# Fitting a minibinder to a chalcone isomerase domain, swap by swap

The target, a chalcone isomerase domain-containing protein from Aeromonadaceae: MKKLCVMLLLLVSSAWASPVADLTLVGQGRMSWLFWDLYQARFYSEDGRYQPGRYPQALSLRYQRNIDKEDLLTATVEEWQRLGVNWKPEWPQQLARLWPSVRTDDELVLRVDETGASSFYFNWRLLGRIEDPAFAPAFLAIWLSSDSRDPNLTRQLKGG

The starting design, a 64-residue minibinder: QNEEEEEQLEFALKMYKFYQKLFEKYKKKKKKGDDDDDDNDKIINFLQYQLFFFRIIYKQLKKQ

In silico complex, binder last:
């Protein structure tokens, strides 16, 4: 009975493991605007080092504000435009179908697997995938580019 | 809703109105072919960022 319960707990734990459970934290920081915190960001890799294009990797955003998905999409496209990233028109459409509006304490995770495909998780539930390997570097650039909007957060996410 | 949050929102609203005026001025300046387009673009992007996040915060506090 006890060994069966341990096996069941391990199986349950495996089935409900977070999308970053097998990864090592590289760094973390808080995104704030004026008097208000917007989210806590955490960046993960297999070995805890920032190495561009070396997957798997993950970015976790835990929100501290309610934000409509339309605003999340607008911010994403505007940052891609500012950064001069070659983004594809189908990507905002895919994100619009995947992303919910977020509330305080919700967590949105991007996980990039060894193939370079991206999976989005909302509160540990899979929302969907974007198979195009160009998506992950474009999306992660919003936080990790040397031209990011918040260089201090970028440094923190990279382990500095 | 506490007094500190109301004061913070009032300050942010004043800042928003000021940045909105600056944003329109710099958009007009860029349209006329300013000599330093890179610096102008950075100012416009900064202002757009401030205006965008103000709207997000205001919408959330207004309880859409």
């Amino acid at each position: 009975m006890k060994k069966l319960c341990v096996m069941l707990l391990l199986l349950v734990s495996s089935a409900w493991a977070s999308p970053v459970a097998d990864l090592t934290l590289v760094g973390q920081g808080r995104m704030s605007w004026l008097f208000w915190d917007l989210y806590q960001a955490r960046f993960y890799s297999e070995d805890g080092r920032y190495q561009p294009g070396r997957y798997p990797q993950a970015l976790s955003l835990r929100y501290q504000r309610n934000i409509d998905k339309e605003d999340l999409l607008t911010a994403t496209v505007e940052e891609w435009q500012r950064l001069g990233v070659n983004w594809k028109p189908e990507w905002p459409q895919q994100l619009a179908r995947l992303w919910p509006s977020v509330r305080t304490d919700d967590e949105l995770v991007l996980r990039v697997d060894e193939t370079g495909a991206s999976s989005f998780y909302f509160n540990w539930r899979l929302l969907g995938r974007i198979e195009d390997p160009a998506f992950a570097p474009a999306f992660l650039a919003i936080w990790l580019s040397s031209d990011s909007r918040d260089p201090n957060l970028t440094r923190q996410l990279k382990g500095g | 809703q506490n007094e500190e949050e109301e004061e913070q929102l009032e300050f942010a609203l004043k800042m928003y109105k000021f940045y909105q005026k600056l944003f329109e001025k710099y958009k007009k300046k860029k349209k006329k072919g300013d000599d330093d387009d890179d610096d102008n673009d950075k100012i416009i992007n900064f202002l757009q960022y401030q205006l965008f996040f103000f709207r997000i915060i205001y919408k959330q506090l207004k309880k859409q």

The site on the target had a greasy patch of strands and loop (M31, W33, L34, F35, W36, L38), a mostly polar loop (R65, N66, I67, D68), and a helix running through D71, T74, A75, E78, E79 and R82, with R149 nearby. The binder's first helix lay against residues 33 to 36, while its second reached across the site.

All structures and outcomes here were computed, not measured. Each candidate was built on the best design so far, called the reference, and compared with it. Swapped residues are always the binder's.

## 1. Q50E and F54L

Q50 hydrogen-bonded to the target's W33, and F54 packed against the same ring. With both swaps, the complex was predicted to be looser than the reference. No reliable pose emerged. A charge beside the greasy patch may have been costly, but the two swaps could not be separated.

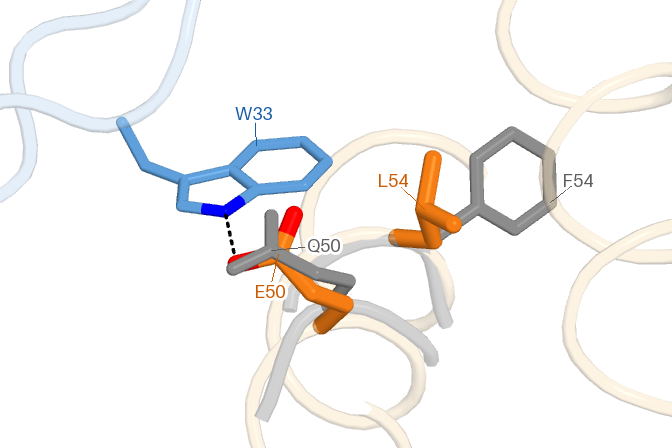
Q50E and F54L by W33, with old side chains in gray, new ones in orange and target residues in blue. The close-ups each come from a single predicted structure, whose polar contacts are dashed; the discussion ignores those that don't recur across predictions.

## 2. Q60D and K63Q

Q60 rested against the target's R65 and N66, while K63 had no lasting contact. This pair was a predicted improvement and became the reference. D60 formed a salt bridge with R65 and a hydrogen bond to the N66 backbone, while Q63 only grazed N66. Adding an acid and removing a lysine near an arginine plausibly both helped.

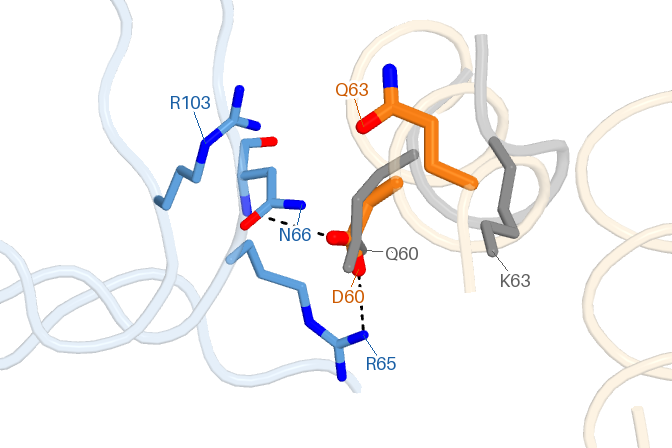
Q60D and K63Q beside the target's R65, N66 and R103.

## 3. I56Q

I56 packed against the target's I67 and D71. For this variant, we'd expect binding far weaker than the reference's. The model could not place it with confidence. Since this was a lone swap, the position evidently mattered, probably because glutamine's polar amide is a poor partner for I67.

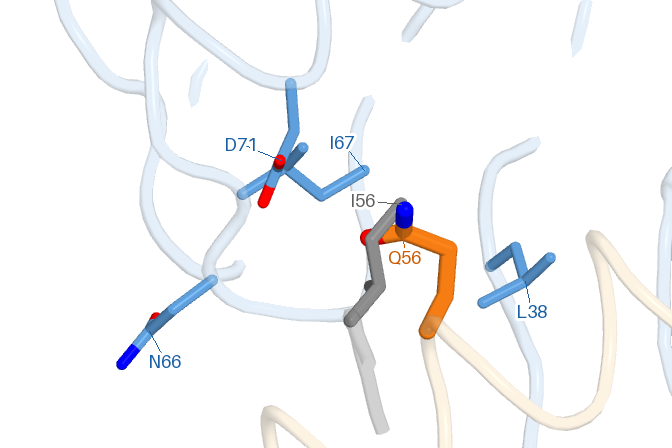
I56Q among the target's L38, N66, I67 and D71.

## 4. F54Y, I57D and D60Q

F54 touched the target's W33, L34 and W36, I57 touched W36, and D60 paired with R65. The resulting complex was likely much looser than the reference, with no dependable pose. Putting aspartate against a tryptophan and giving up the salt bridge were both plausible costs.

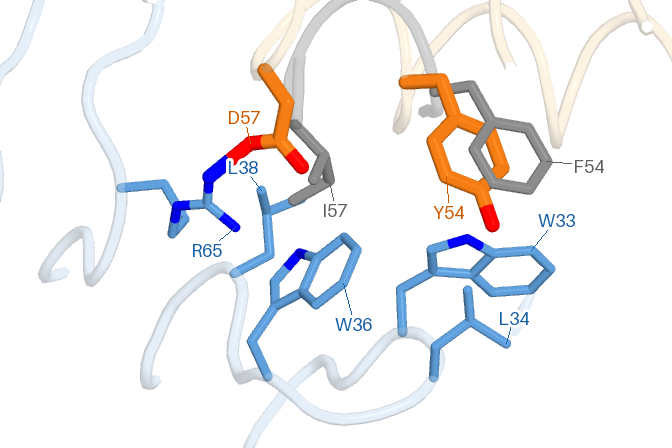
I57D and F54Y with the target's W33, L34, W36, L38 and R65.

## 5. Y49I, F54G and D60S

Y49 lay against the target's R149, F54 covered the greasy patch, and D60 held R65. The prediction was a step back from the reference. I49 still met R149, but G54 scarcely reached W33, and S60 touched R65 without a salt bridge. Lost packing and lost charge pairing may both have contributed.

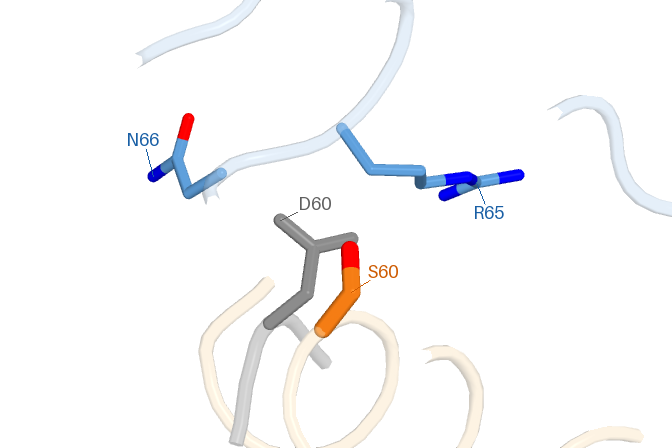
D60S next to the target's R65 and N66.

## 6. N45D, F54A and R55K

N45 only brushed the target's R149, F54 packed on W33, L34 and W36, and R55 paired with D71. We'd expect stronger binding from this candidate, and all three swaps were carried forward.

D45 gained a salt bridge with R149 and packed against R82, while K55 had no steady contact. A54 still touched W33, and the binder's A12, M15 and Y19 picked up contacts with the greasy patch. The new charge pair may have helped, as may the room alanine left for the first helix.

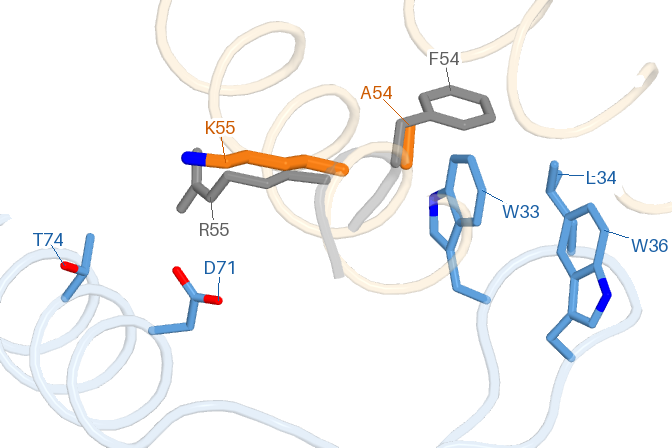
F54A and R55K with the target's W33, L34, W36, D71 and T74.

## 7. D45S and Y49K

D45 paired with the target's R149 and touched R82, and Y49 also leaned on R149. This complex was modelled as far looser than the reference, and no trustworthy pose was found. Removing an acid and adding a positive charge probably made the binder a poor match for those arginines.

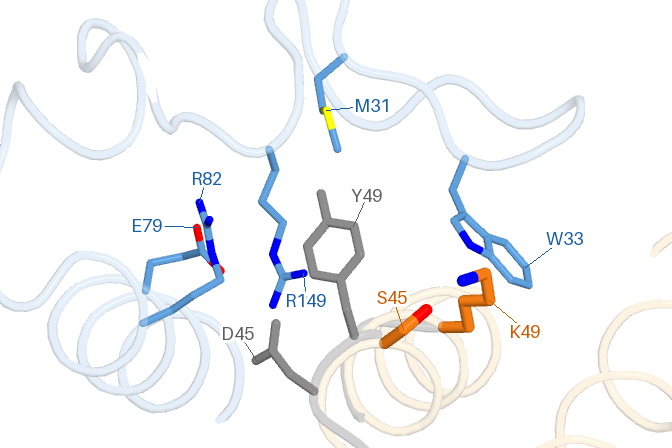
Y49K and D45S, laid onto the earlier design's pose, with the target's M31, W33, E79, R82 and R149.

## 8. Y49L

Here only Y49, which packed against the target's R149, was swapped. The prediction showed no real change, so the reference stayed. L49 kept that contact, suggesting that nonpolar bulk along the arginine was enough without an aromatic ring or hydroxyl.

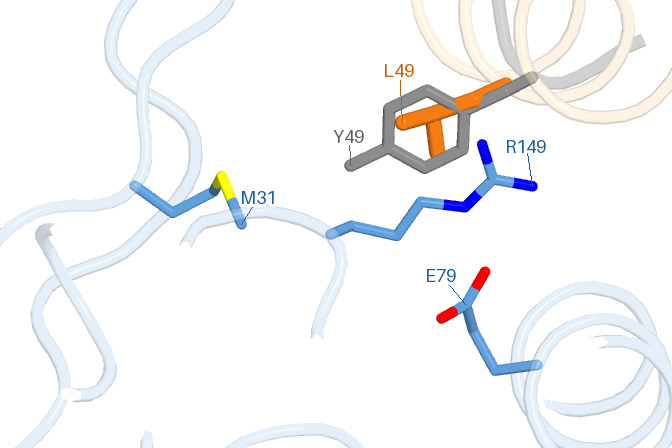
Y49L near the target's M31, E79 and R149.

## 9. Y49H and L61N

Y49 sat against the target's R149, and L61 against W36. For this pair, we'd expect much weaker binding than the reference's. H49 touched and hydrogen-bonded to R149. N61 traded the W36 packing for a hydrogen bond to R65, and the binder's Q8 lost its bond to W36. The new polar contacts apparently could not repay the loss of greasy surface, though neither swap was tested alone.

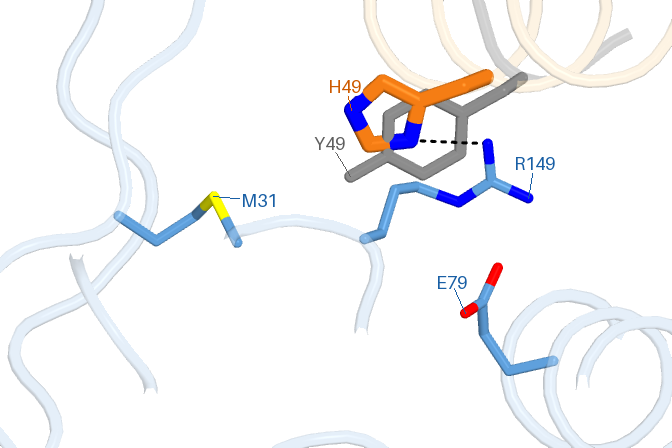
Y49H with the target's M31, E79 and R149.

## 10. D45E

D45 touched the target's R82 and formed a salt bridge with R149. With glutamate, the complex was likely about as tight as the reference, which was kept. E45 still met R82 but reached R149 through a backbone hydrogen bond. Perhaps nearby negative charge counted for more than an exact pairing.

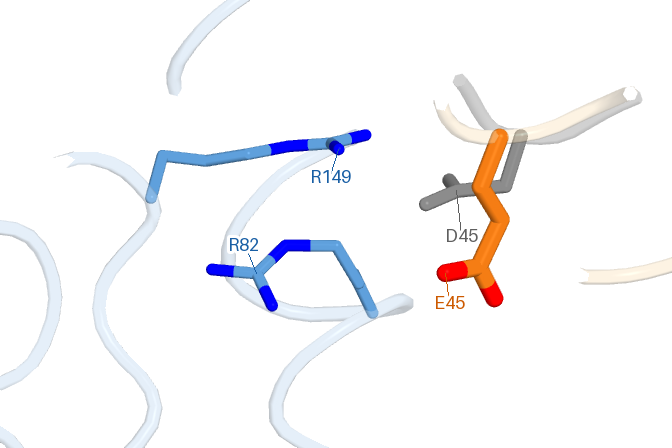
D45E beside the target's R82 and R149.

## 11. A54K, K59N and D60Y

A54 touched the target's W33, K59 paired with D68 and D71, and D60 paired with R65. The predicted result was a large regression, without a credible pose. The swaps removed complementary charges and put lysine beside the greasy patch, any of which could have hurt.

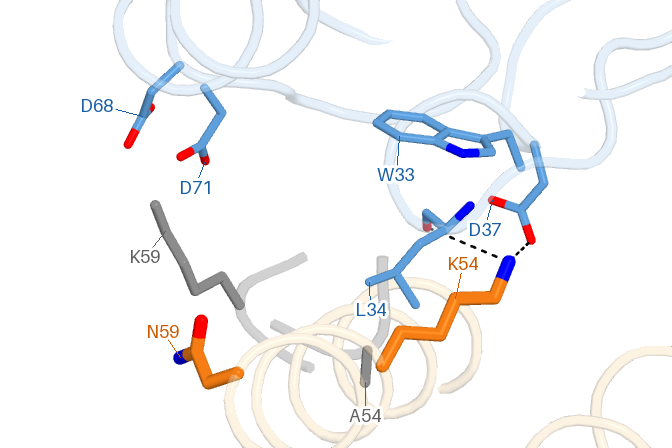
A54K and K59N with the target's W33, L34, D37, D68 and D71.

## 12. F53M

F53 packed against the target's M31, W33 and L38. We'd expect the methionine variant to bind more strongly, and it became the reference. M53 kept W33 and L38, and the binder's Q63 gained a hydrogen bond to N66. A slimmer, nonaromatic side chain may have settled into this spot more easily than the ring.

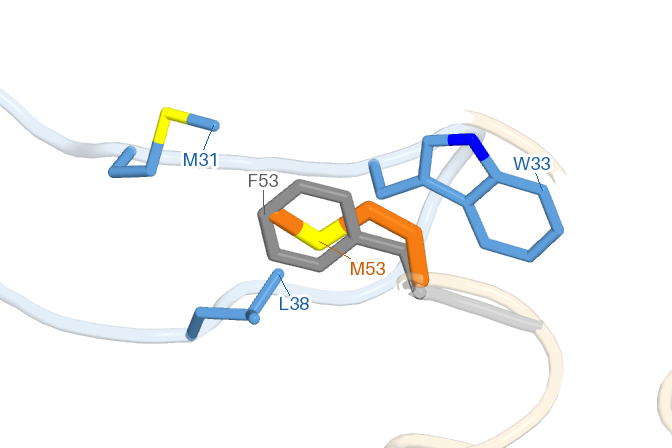
F53M against the target's M31, W33 and L38.

## 13. E7K

E7, on the first helix, had no lasting contact with the target. The complex was predicted to be no different, and the swap was dropped. K7 made no steady contact either, which probably explains why reversing the charge mattered so little.

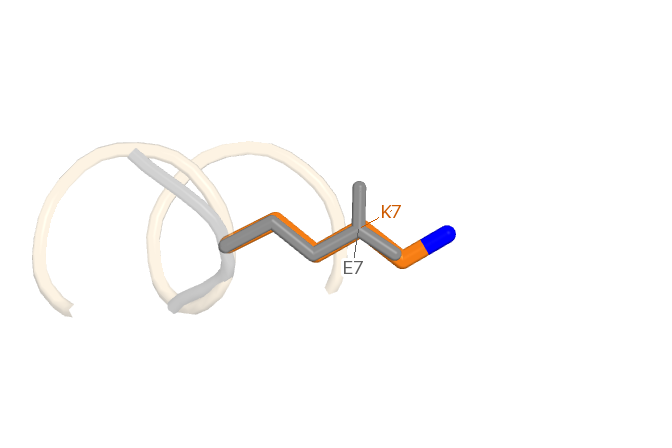
E7K, with no target residue close enough to draw.

## 14. I57R and D60L

I57 nestled among the target's W33, W36, L38 and R65, while D60 bound R65 and the N66 backbone. The prediction fell far below the reference, and the pose was uncertain. The pair likely mismatched both surroundings, with a charge in a greasy pocket and leucine where an acid had met arginine.

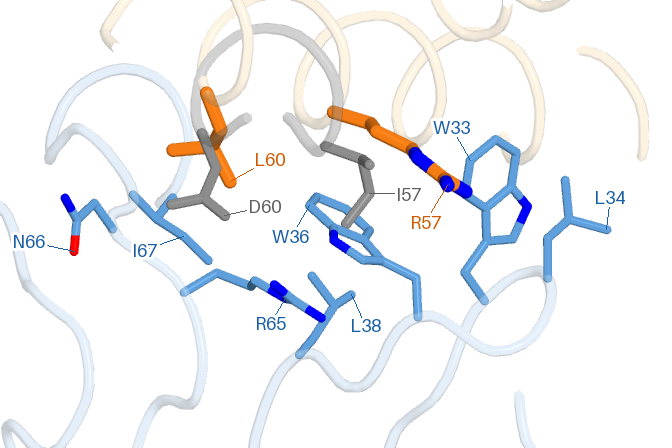
I57R and D60L with the target's W33, L34, W36, L38, R65, N66 and I67.

## 15. A12D and D45E

A12 touched the target's W36, and D45 met R82 and R149. We'd expect binding on par with the reference's, so neither swap was kept. D12 still packed against W36. E45 held the R149 salt bridge but came close to the like-charged E79. Both positions seemed to tolerate these acids.

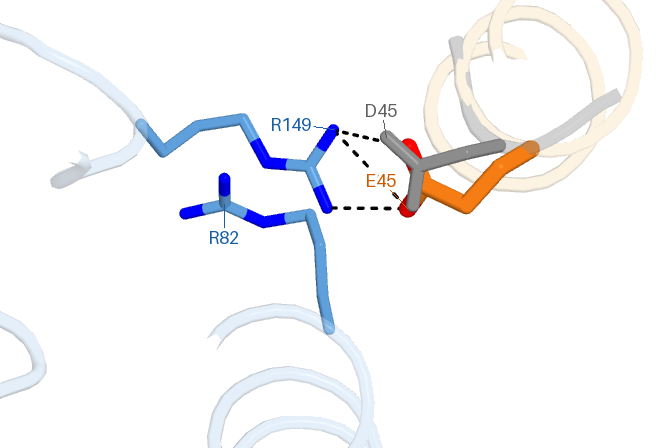
D45E with the target's R82 and R149.

## 16. Q64R

The binder's terminal Q64 only grazed the target's R65. With arginine there, the complex was likely no tighter or looser, and the reference stood. R64 hydrogen-bonded to the target's T104 and to the backbone of the target's own Q64, but sat near the positive R65. Those effects may have cancelled.

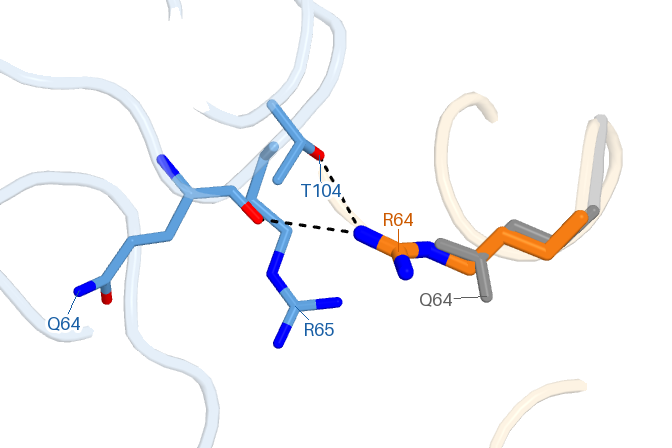
The binder's Q64R beside the target's Q64, R65 and T104.

## 17. M53L

M53 packed against the target's W33 and L38. Leucine brought no predicted change, so methionine stayed. L53 touched M31 and W33 instead, supporting the idea that a medium-sized aliphatic side chain suited this spot.

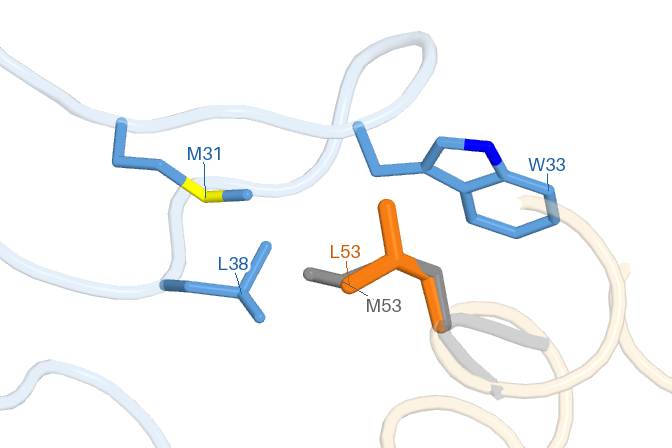
M53L among the target's M31, W33 and L38.

## 18. Q48R and L51R

Q48 hydrogen-bonded to the target's E78, and L51 had no steady contact. For this variant, we'd expect stronger binding than the reference's, and both swaps were kept. R48 hardly reached E78 and R51 made no lasting contact, so the contacts did not explain the gain. Longer-range attraction to the target's acidic helix was one possibility.

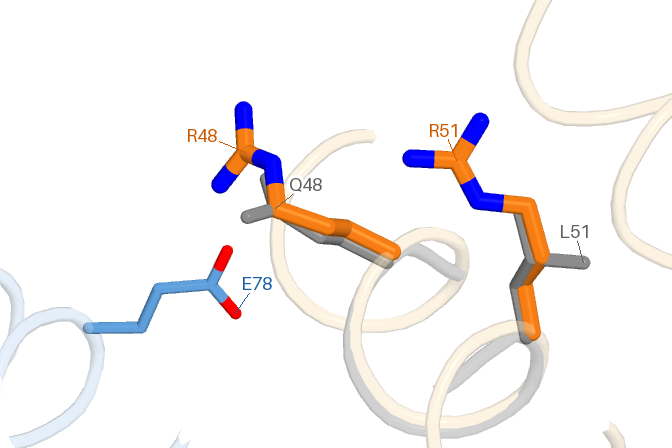
Q48R and L51R with the target's E78.

## The resulting design

Candidate 18 was the best overall: QNEEEEEQLEFALKMYKFYQKLFEKYKKKKKKGDDDDDDNDKIIDFLRYQRFMAKIIYKDLKQQ

It carried N45D, Q48R, L51R, F53M, F54A, R55K, Q60D and K63Q. Its predicted binding was far better than the starting design's, and its interface was modelled with confidence. In that model, K55 formed a salt bridge with the target's D71.

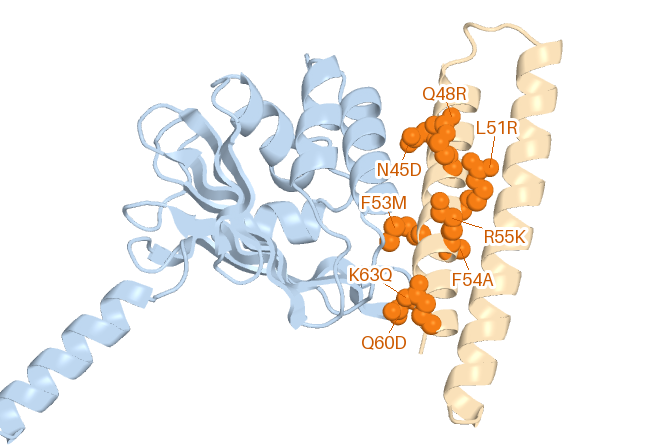
The whole final complex, with the target in pale blue, the binder in pale orange and side chains that differ from the start as orange spheres.

## What this target wants

The predictions favored a nonpolar core on the binder's second helix. That meant methionine or leucine at 53 against the target's W33, isoleucine at 56 against I67, and I57 and L61 against W36. Alanine served at 54, though it was never tested alone. F52 covered the target's helix, while the binder's Q8, F11, A12, M15 and Y19 lined the greasy patch and Q50 hydrogen-bonded to W33.

Around that core, the predictions favored complementary charges: an acid at 45 near the target's R82 and R149, aspartate at 60 for R65, and lysine at 59 for D68 and D71. Tyrosine or leucine at 49 suited R149. Arginines at 48 and 51 were favored as a pair, for uncertain reasons.

The clearest thing to avoid was a polar side chain like glutamine at 56. Candidates with polar or charged residues at 57 or 61, lysine at 49 or 54, or no acid at 60 once it had been gained were also predicted to bind more weakly, though each included other swaps.